Side-chain swaps in a nanobody directed at Gar1

A surface that mixes greasy, polar and charged groups poses a double problem: a binder has to cover the nonpolar side chains without stranding their polar neighbours away from water and hydrogen-bond partners. The site studied here, formed by strands and loops of the H/ACA RNA-protein complex protein Gar1 from Cuniculiplasma, was such a surface. All structures and binding effects described were computed, and none was measured in a laboratory.

Target sequence: MQISLPIYHDLGNEFVVLNVSEDLINRAVFDNKGNKVGRIVRIIGPISEPMGVVVLSKKFDSEDRRVFVKN

Starting nanobody: QVQLQESGGGSVQAGGSLRLSCVASGSTSNIVAMDWYRQAPGKQRELVAGILRGGATLYGDFVKGRFTISRDNAKNTVYLQMDSLKPEDTAVYYCAAFSLPPGSPPPNYWGHGTQVTVSS

Folding the sequences together gives this model.
């Protein structure tokens, strides 16, 4: 089962994702084809509405605006 | 479809304030965030501020402390309070909406922009 993380902002080498919790820190993120594209390096924002910062291991431009974390 | 209409732009002297508004209409139930971007002539468009449905905010590094984003959920309206304005804040300011409908990636929605001019 995969957790879908919508991509909210693209900051170049990093992007901000939604639908995260603190237990996802350091988790690898994958594109919709299952390729690893980066890692969640920190969680920001209030506890009630946290956001994740992902550092990309390669440039990608996902038209579906999502990355995934494997359970 | 979502329509976004900005208002509140204009001319102001350095040190002054402006309040921008953006009203969302149409199919707004899947909007999870609304943002302000700006674009000055010859520059790339850049994030100014964003606000999520639950109230969490995100600011571009250059505007932290001077601008405040807020929203009125009942009116589907987002505001940008701009204080301590500088000539380098001169730009067209765009409202954007981030929508997450079930099952597919959403299109980004953009307003037509409102001009902000700050003179020294």
């Amino acid at each position: 089962m995969q957790i879908s993380l919508p991509i909210y902002h693209d900051l170049g080498n990093e992007f901000v994702v939604l639908n995260v919790s603190e237990d996802l820190i350091n988790r690898a993120v994958f594109d919709n084809k299952g390729n690893k594209v980066g890692r969640i390096v920190r969680i920001i924002g209030p506890i009630s509405e946290p956001m994740g910062v992902v550092v990309l291991s390669k440039k990608f431009d996902s038209e579906d605006r999502r990355v995934f974390v494997k359970n | 479809q979502v329509q976004l209409q900005e208002s509140g732009g204009g001319s102001v002297q350095a040190g002054g304030s402006l309040r921008l508004s953006c009203v969302a209409s149409g199919s707004t139930s899947n909007i999870v965030a609304m943002d302000w971007y700006r674009q000055a002539p010859g520059k790339q468009r850049e994030l100014v501020a964003g606000i999520l449905r639950g109230g969490a905010t995100l600011y571009g590094d250059f505007v932290k402390g001077r601008f405040t984003i807020s929203r009125d959920n009942a009116k589907n309206t987002v505001y940008l309070q701009m204080d301590s304005l500088k000539p380098e804040d001169t730009a067209v300011y765009y409202c954007a909406a981030f929508s997450l409908p079930p099952g597919s990636p959403p299109p980004n929605y953009w307003g037509h922009g409102t001009q902000v001019t700050v003179s020294s």

Residues were numbered sequentially along each chain, not by an antibody scheme, and CDR1 to CDR3 denote the nanobody's binding loops. Each variant was made from, and compared with, the best design up to that point, called the parent sequence. All swaps were in the binder.

The first swap, L52R, replaced a CDR2 leucine that lay against target Y8, E49 and M51. Against the parent sequence, the variant lost on predicted affinity. No reliable bound structure emerged. Although arginine can pair with glutamate, its charge probably suited the tyrosine and methionine surface poorly.

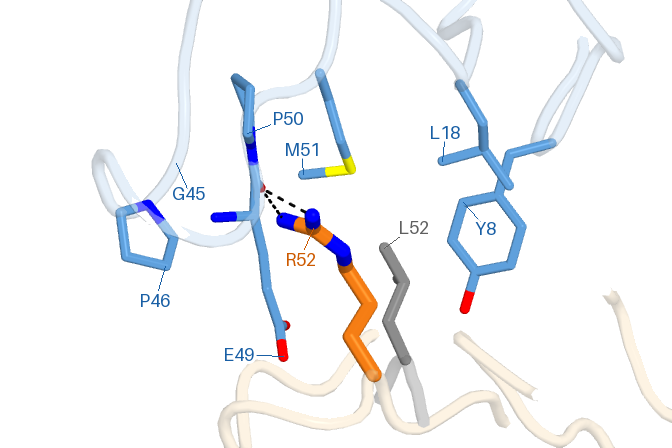
L52R near target Y8, E49 and M51, with the old side chain gray, the new one orange and target residues blue. Throughout, dashed lines are the polar contacts of just the one model drawn; a bond that most other predictions lack is treated as absent in the text.

D35K, L100Q and P101L were tried together. D35 in CDR1 packed against target Y8 and hydrogen-bonded to it, while in CDR3, L100 rested on target P6 and P101 grazed target R66. With these swaps the nanobody ended up a weaker predicted binder. It could not be placed with confidence. Loss of the aspartate's hydrogen bond was one plausible cause, but no swap was isolated.

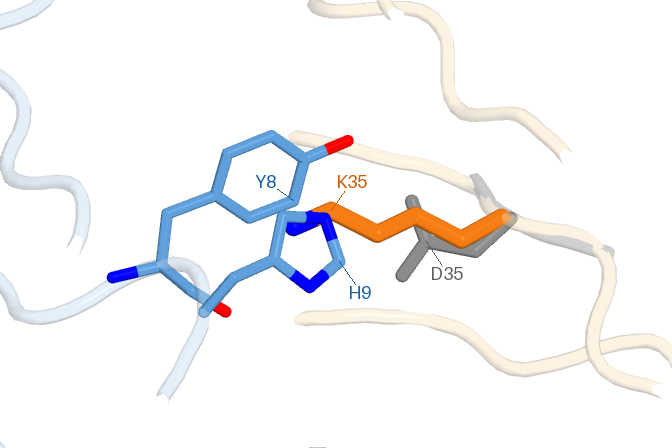
D35K beside target Y8 and H9, with the variant overlaid on the parent's pose.

V32D changed a CDR1 valine that only brushed target L18. Next to the parent sequence, the variant was predicted to bind about equally well, and it was not kept. The aspartate made no lasting target contact, suggesting a rim position where a charge could remain in water.

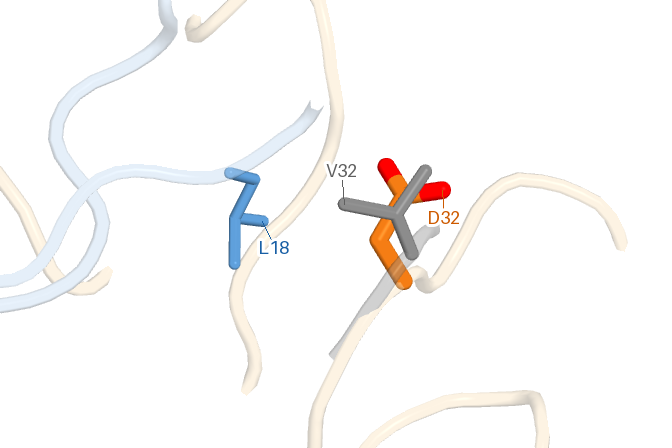
V32D and target L18.

The next variant combined G54S and A56G in CDR2 with S99A in CDR3. G54 and A56 made backbone hydrogen bonds to target E49, A56 also packed against target P46 and E49, and S99 had no steady partner. The variant fell behind the parent sequence in computed affinity. Its binding geometry was uncertain, but moving a glycine within the turn may have altered the backbone shape that held E49.

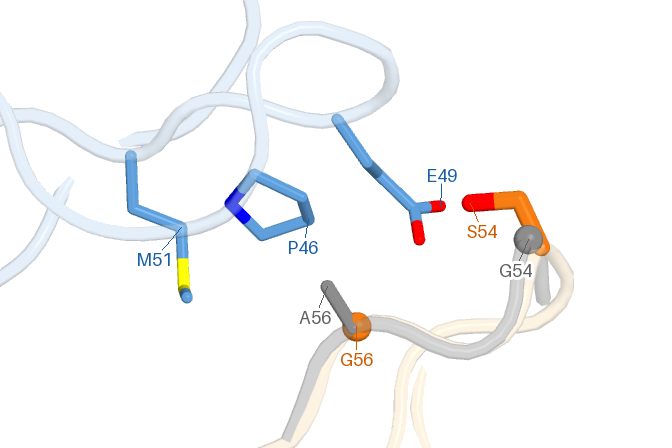
G54S and A56G near target P46, E49 and M51, overlaid on the parent's pose.

G54S was then combined with L100A and P105L. Besides the backbone bond to target E49, these positions supplied CDR3 packing against target P6 and a light touch on target E63. The swaps left a weaker binder in the prediction. No dependable pose was found; alanine may have been too short to cover P6, although either accompanying swap could have contributed.

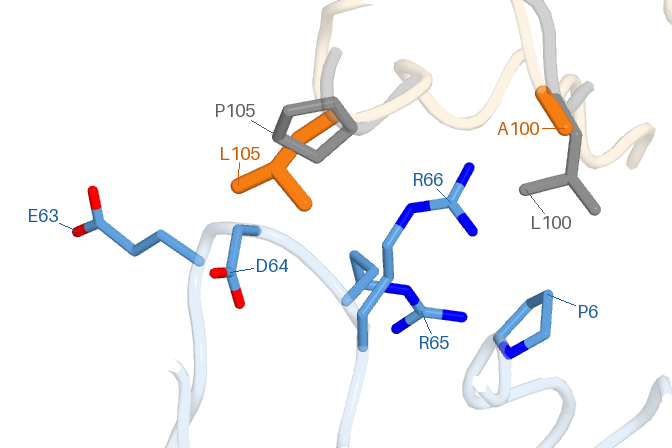
P105L and L100A near target P6 and E63 to R66, overlaid on the parent's pose.

R53P, T57A and L100I came next. In CDR2, R53 and T57 made only glancing contact with target E49 and M51, respectively, while L100 sat against target P6. This variant was predicted to bind better than the parent sequence, and all three swaps were carried forward. Each new residue kept its predecessor's contact, and binder F98 gained packing against target R65. Proline may have stiffened CDR2, or isoleucine may have adjusted CDR3, but their contributions could not be separated.

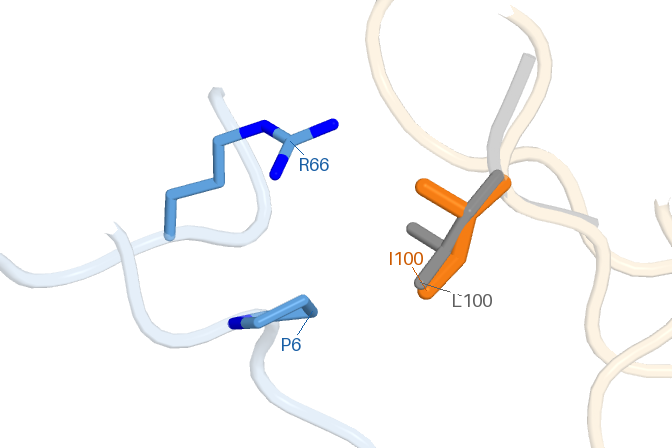
L100I with target P6 and R66.

L58A shortened a CDR2 leucine that packed against target H9 and V16. Against the new parent sequence, the variant lost heavily on predicted affinity. It gave no trustworthy complex. The likely cause was removal of nonpolar contact with the target's strands, with no other change to offset it.

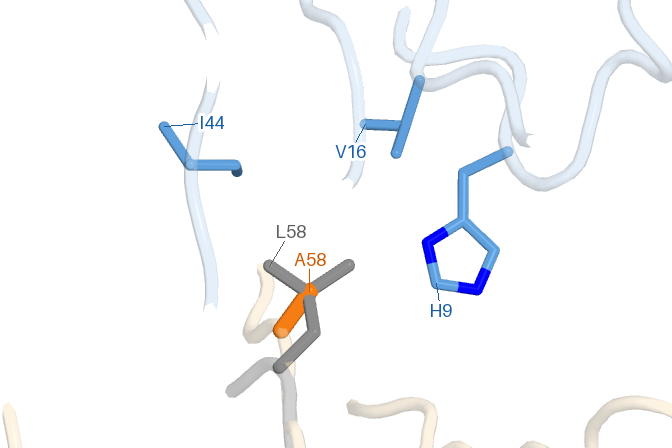
L58A with target H9, V16 and I44.

G50Y, G54P and F98V altered two loops. In CDR2, G50 skimmed target Y8 and the G54 backbone bonded to target E49; in CDR3, F98 lay across target P6, Y8, L18 and R65. With these swaps the nanobody became a far weaker predicted binder. Its position on the target was unresolved. Tyrosine could have crowded Y8, proline lacks a backbone hydrogen-bond donor, and valine covers less surface than phenylalanine.

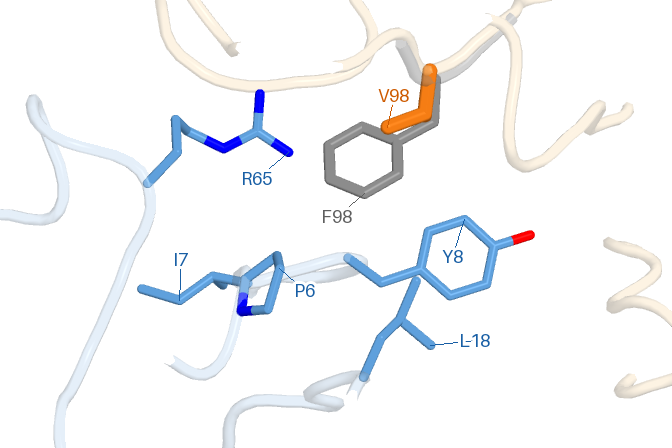
F98V among target P6, Y8, L18 and R65, overlaid on the parent's pose.

L58V placed a smaller, branched side chain where leucine met target H9 and V16. Next to the parent sequence, the variant was expected to bind worse. No clear pose was obtained. The penalty was milder than with alanine, consistent with valine retaining part of the leucine's reach.

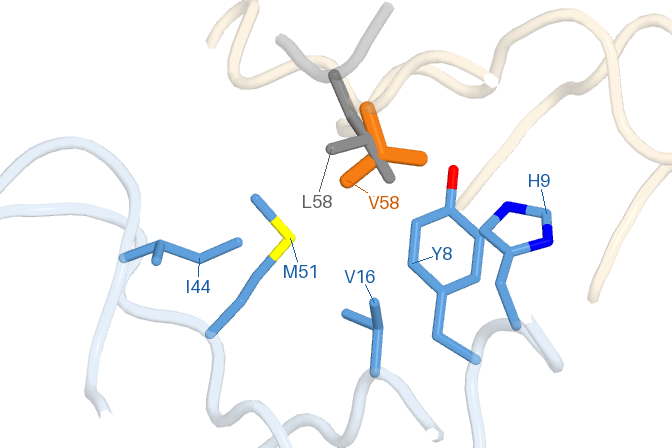
L58V near target H9, V16 and M51.

A33D, G54R and F98W changed one position in each loop. A33 rested on target Y8, G54 bonded to target E49, and F98 covered the patch around target Y8 and L18. The variant trailed the parent sequence by a wide margin in computed affinity. Its contacts could not be assigned. A charge pressed against Y8, a lost glycine in the turn and an oversized ring were all possible explanations.

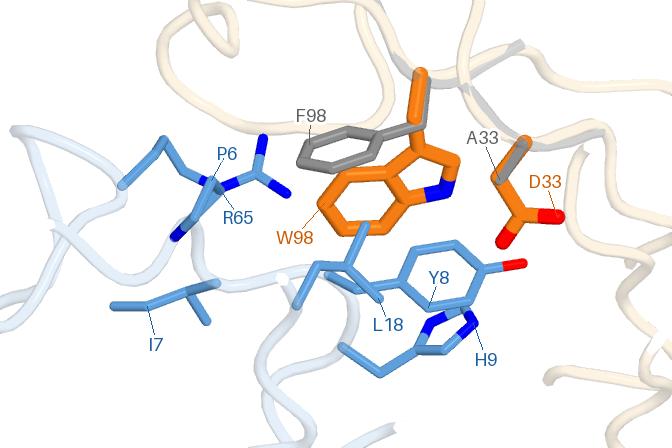
F98W and A33D near target Y8, H9, L18 and R65, overlaid on the parent's pose.

L58I exchanged the leucine on target H9 and V16 for its isomer. The swap produced a weaker predicted binder. Isoleucine packed against target Y8 and H9 but no longer V16, and the binder lost both the Y37 hydrogen bond to target H9 and the F98 contact with target R65. Branching nearer the backbone apparently shifted the interface, so hydrophobicity alone did not reproduce the leucine's fit.

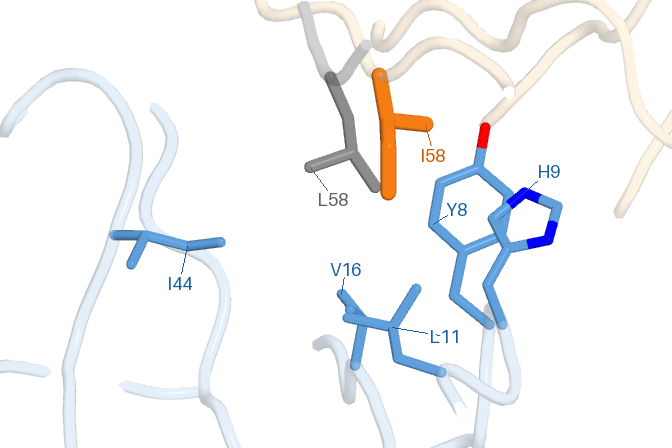
L58I with target Y8, H9 and V16.

A56E, F98W and P106Q were introduced together. A56 adjoined target P46 and E49, F98 spanned target P6, Y8, L18 and R65, and P106 in CDR3 held R65 through packing and a backbone hydrogen bond. The variant was modelled to bind far worse than the parent sequence. It lacked a convincing pose. Glutamate may have repelled E49, and although both variants containing F98W fared badly, neither tested it alone.

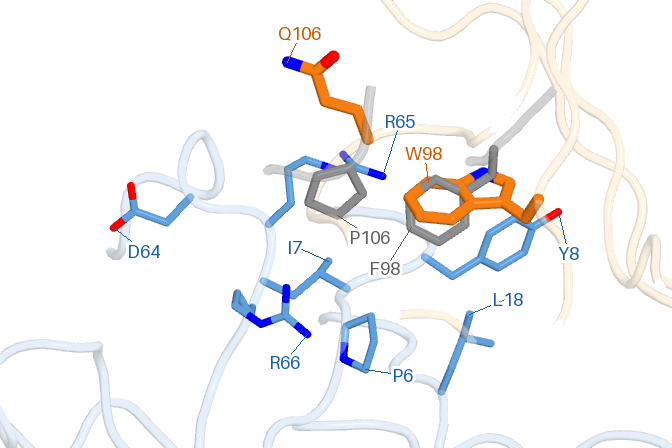
F98W and P106Q near target P6, Y8, L18 and R65.

P53Y, A56H and F98M replaced a proline that grazed target E49, the alanine beside target P46 and E49, and the ring over target Y8 and L18. Against the parent sequence, the variant lost badly on predicted affinity. No bound arrangement was well supported. Histidine may have been too bulky for the turn, while the other swaps removed a backbone restraint and a flat packing surface.

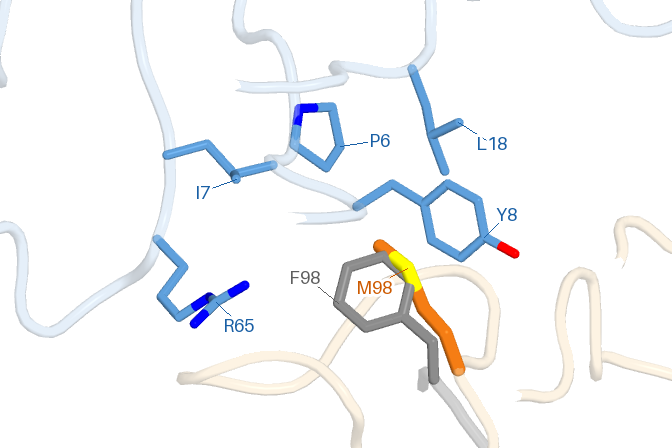
F98M among target P6, I7, Y8, L18 and R65.

P106Q was then tested alone, at the proline that engaged target R65. With this swap the nanobody ended up a weaker binder in the calculation. The new contacts were uncertain. Glutamine retains a backbone carbonyl, so the loss more likely reflected the proline ring's packing or its control of loop shape.

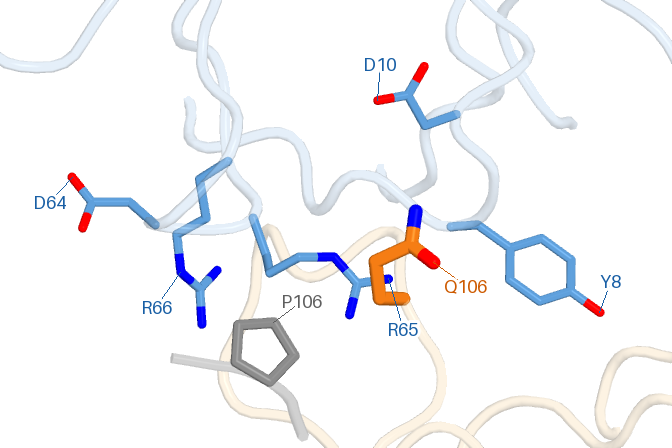
P106Q near target D64, R65 and R66, overlaid on the parent's pose.

G50L, L52R and P53H all fell in CDR2. G50 and P53 lightly touched target Y8 and E49, respectively, and L52 nestled among target Y8, L18, E49 and M51. Next to the parent sequence, the variant was predicted to bind far worse. It could not be reliably positioned. L52R had been unfavorable alone in the starting design, and added bulk at 50 or loss of the proline may have compounded its effect.

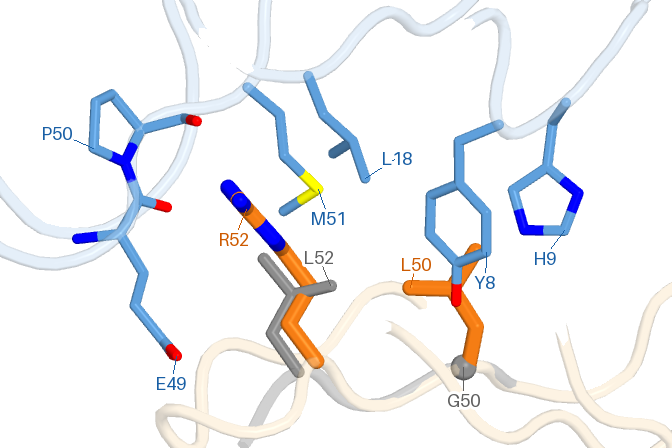
L52R and G50L near target Y8, L18, E49 and M51, overlaid on the parent's pose.

V32M, L58S and N108Y followed. V32 brushed target L18, L58 packed against target H9 and V16, and N108 in CDR3 just reached target R65. The variant roughly tied with the parent sequence on predicted affinity and was not adopted. M32 stayed peripheral and S58 only grazed H9, but Y108 packed against R65. Binder D35 replaced Y37 as the hydrogen-bond partner of H9, P106 gained packing on target R66, and F98 lost its contact with R65. Given the cost of the single swaps at 58, the new contacts may have compensated for the missing leucine.

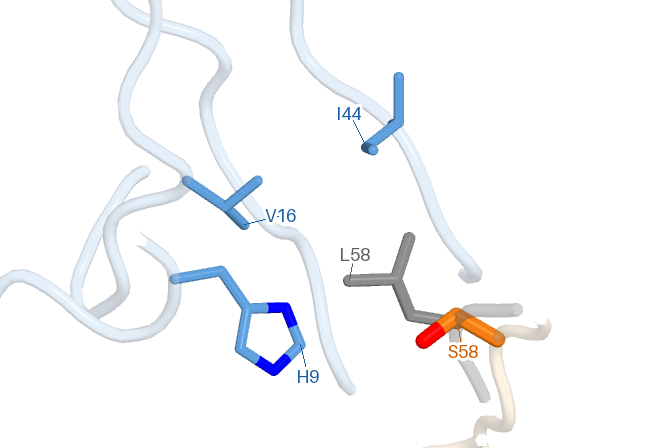
L58S with target H9, V16 and I44.

P107K changed a CDR3 proline that had no persistent target contact. The swap made the nanobody a far stronger predicted binder, and this variant became the parent sequence. The lysine itself only brushed target R65, but neighbouring P106 gained packing against target P6 and R66. With no salt bridge evident, the benefit was probably indirect: removing one proline may have let the adjacent one settle onto the target.

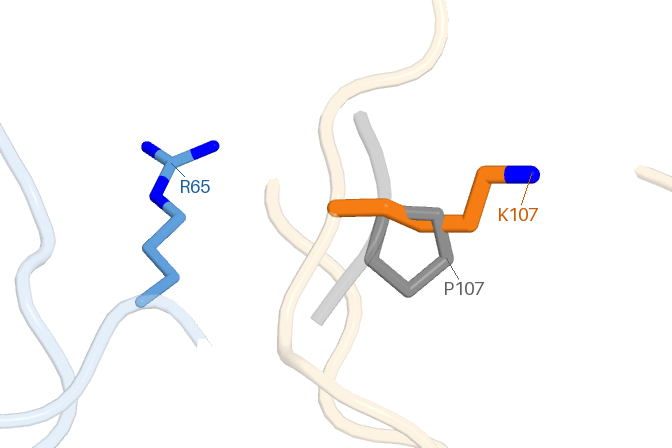
P107K and target R65.

A33G removed a CDR1 methyl group that rested on target Y8. The variant was predicted to bind better than the parent sequence and was kept. Glycine made little contact with Y8, but binder I51 gained a backbone hydrogen bond to that residue, and framework L47 gained packing against target L11. Losing the methyl group may have allowed the two proteins to seat more closely.

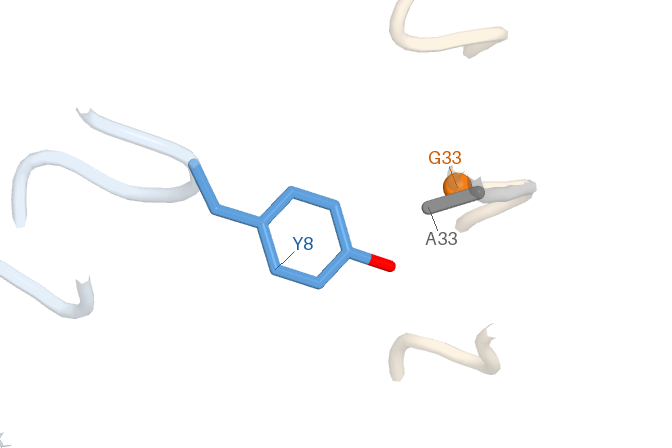
A33G and target Y8.

This variant was the best design overall. It carried A33G, R53P, T57A, L100I and P107K, had a confidently modelled interface, and was predicted to bind far better than the starting nanobody.

Final sequence: QVQLQESGGGSVQAGGSLRLSCVASGSTSNIVGMDWYRQAPGKQRELVAGILPGGAALYGDFVKGRFTISRDNAKNTVYLQMDSLKPEDTAVYYCAAFSIPPGSPPKNYWGHGTQVTVSS

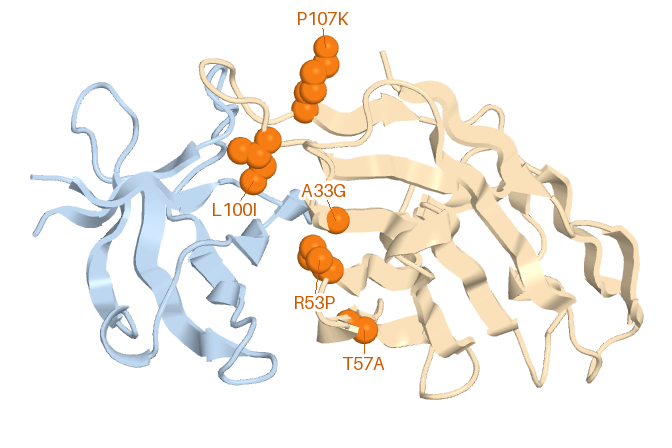
The final complex, with Gar1 pale blue, the nanobody pale orange and side chains that differ from the start as orange spheres.

Taken together, the predictions favored a binder built around target Y8 and H9. Binder D35 and Y37 supplied their hydrogen bonds, while L47, L52, L58 and F98 covered them and the surrounding nonpolar surface. Leucine was preferred to arginine at 52 and to alanine, valine or isoleucine at 58, where serine was tolerated in the company of two other swaps. The compact G54, G55 and A56 turn held target E49 through its backbone, and glycine was preferred to alanine at 33. In CDR3, the favored arrangement placed an aliphatic residue at 100 on target P6 and a proline at 106 against target P6, R65 and R66, followed by lysine instead of another proline. The predictions also argued against enlarging binder positions 50, 54 or 56, placing a charge at 33, reversing the charge at 35, or replacing F98, although those changes were seen only in combinations.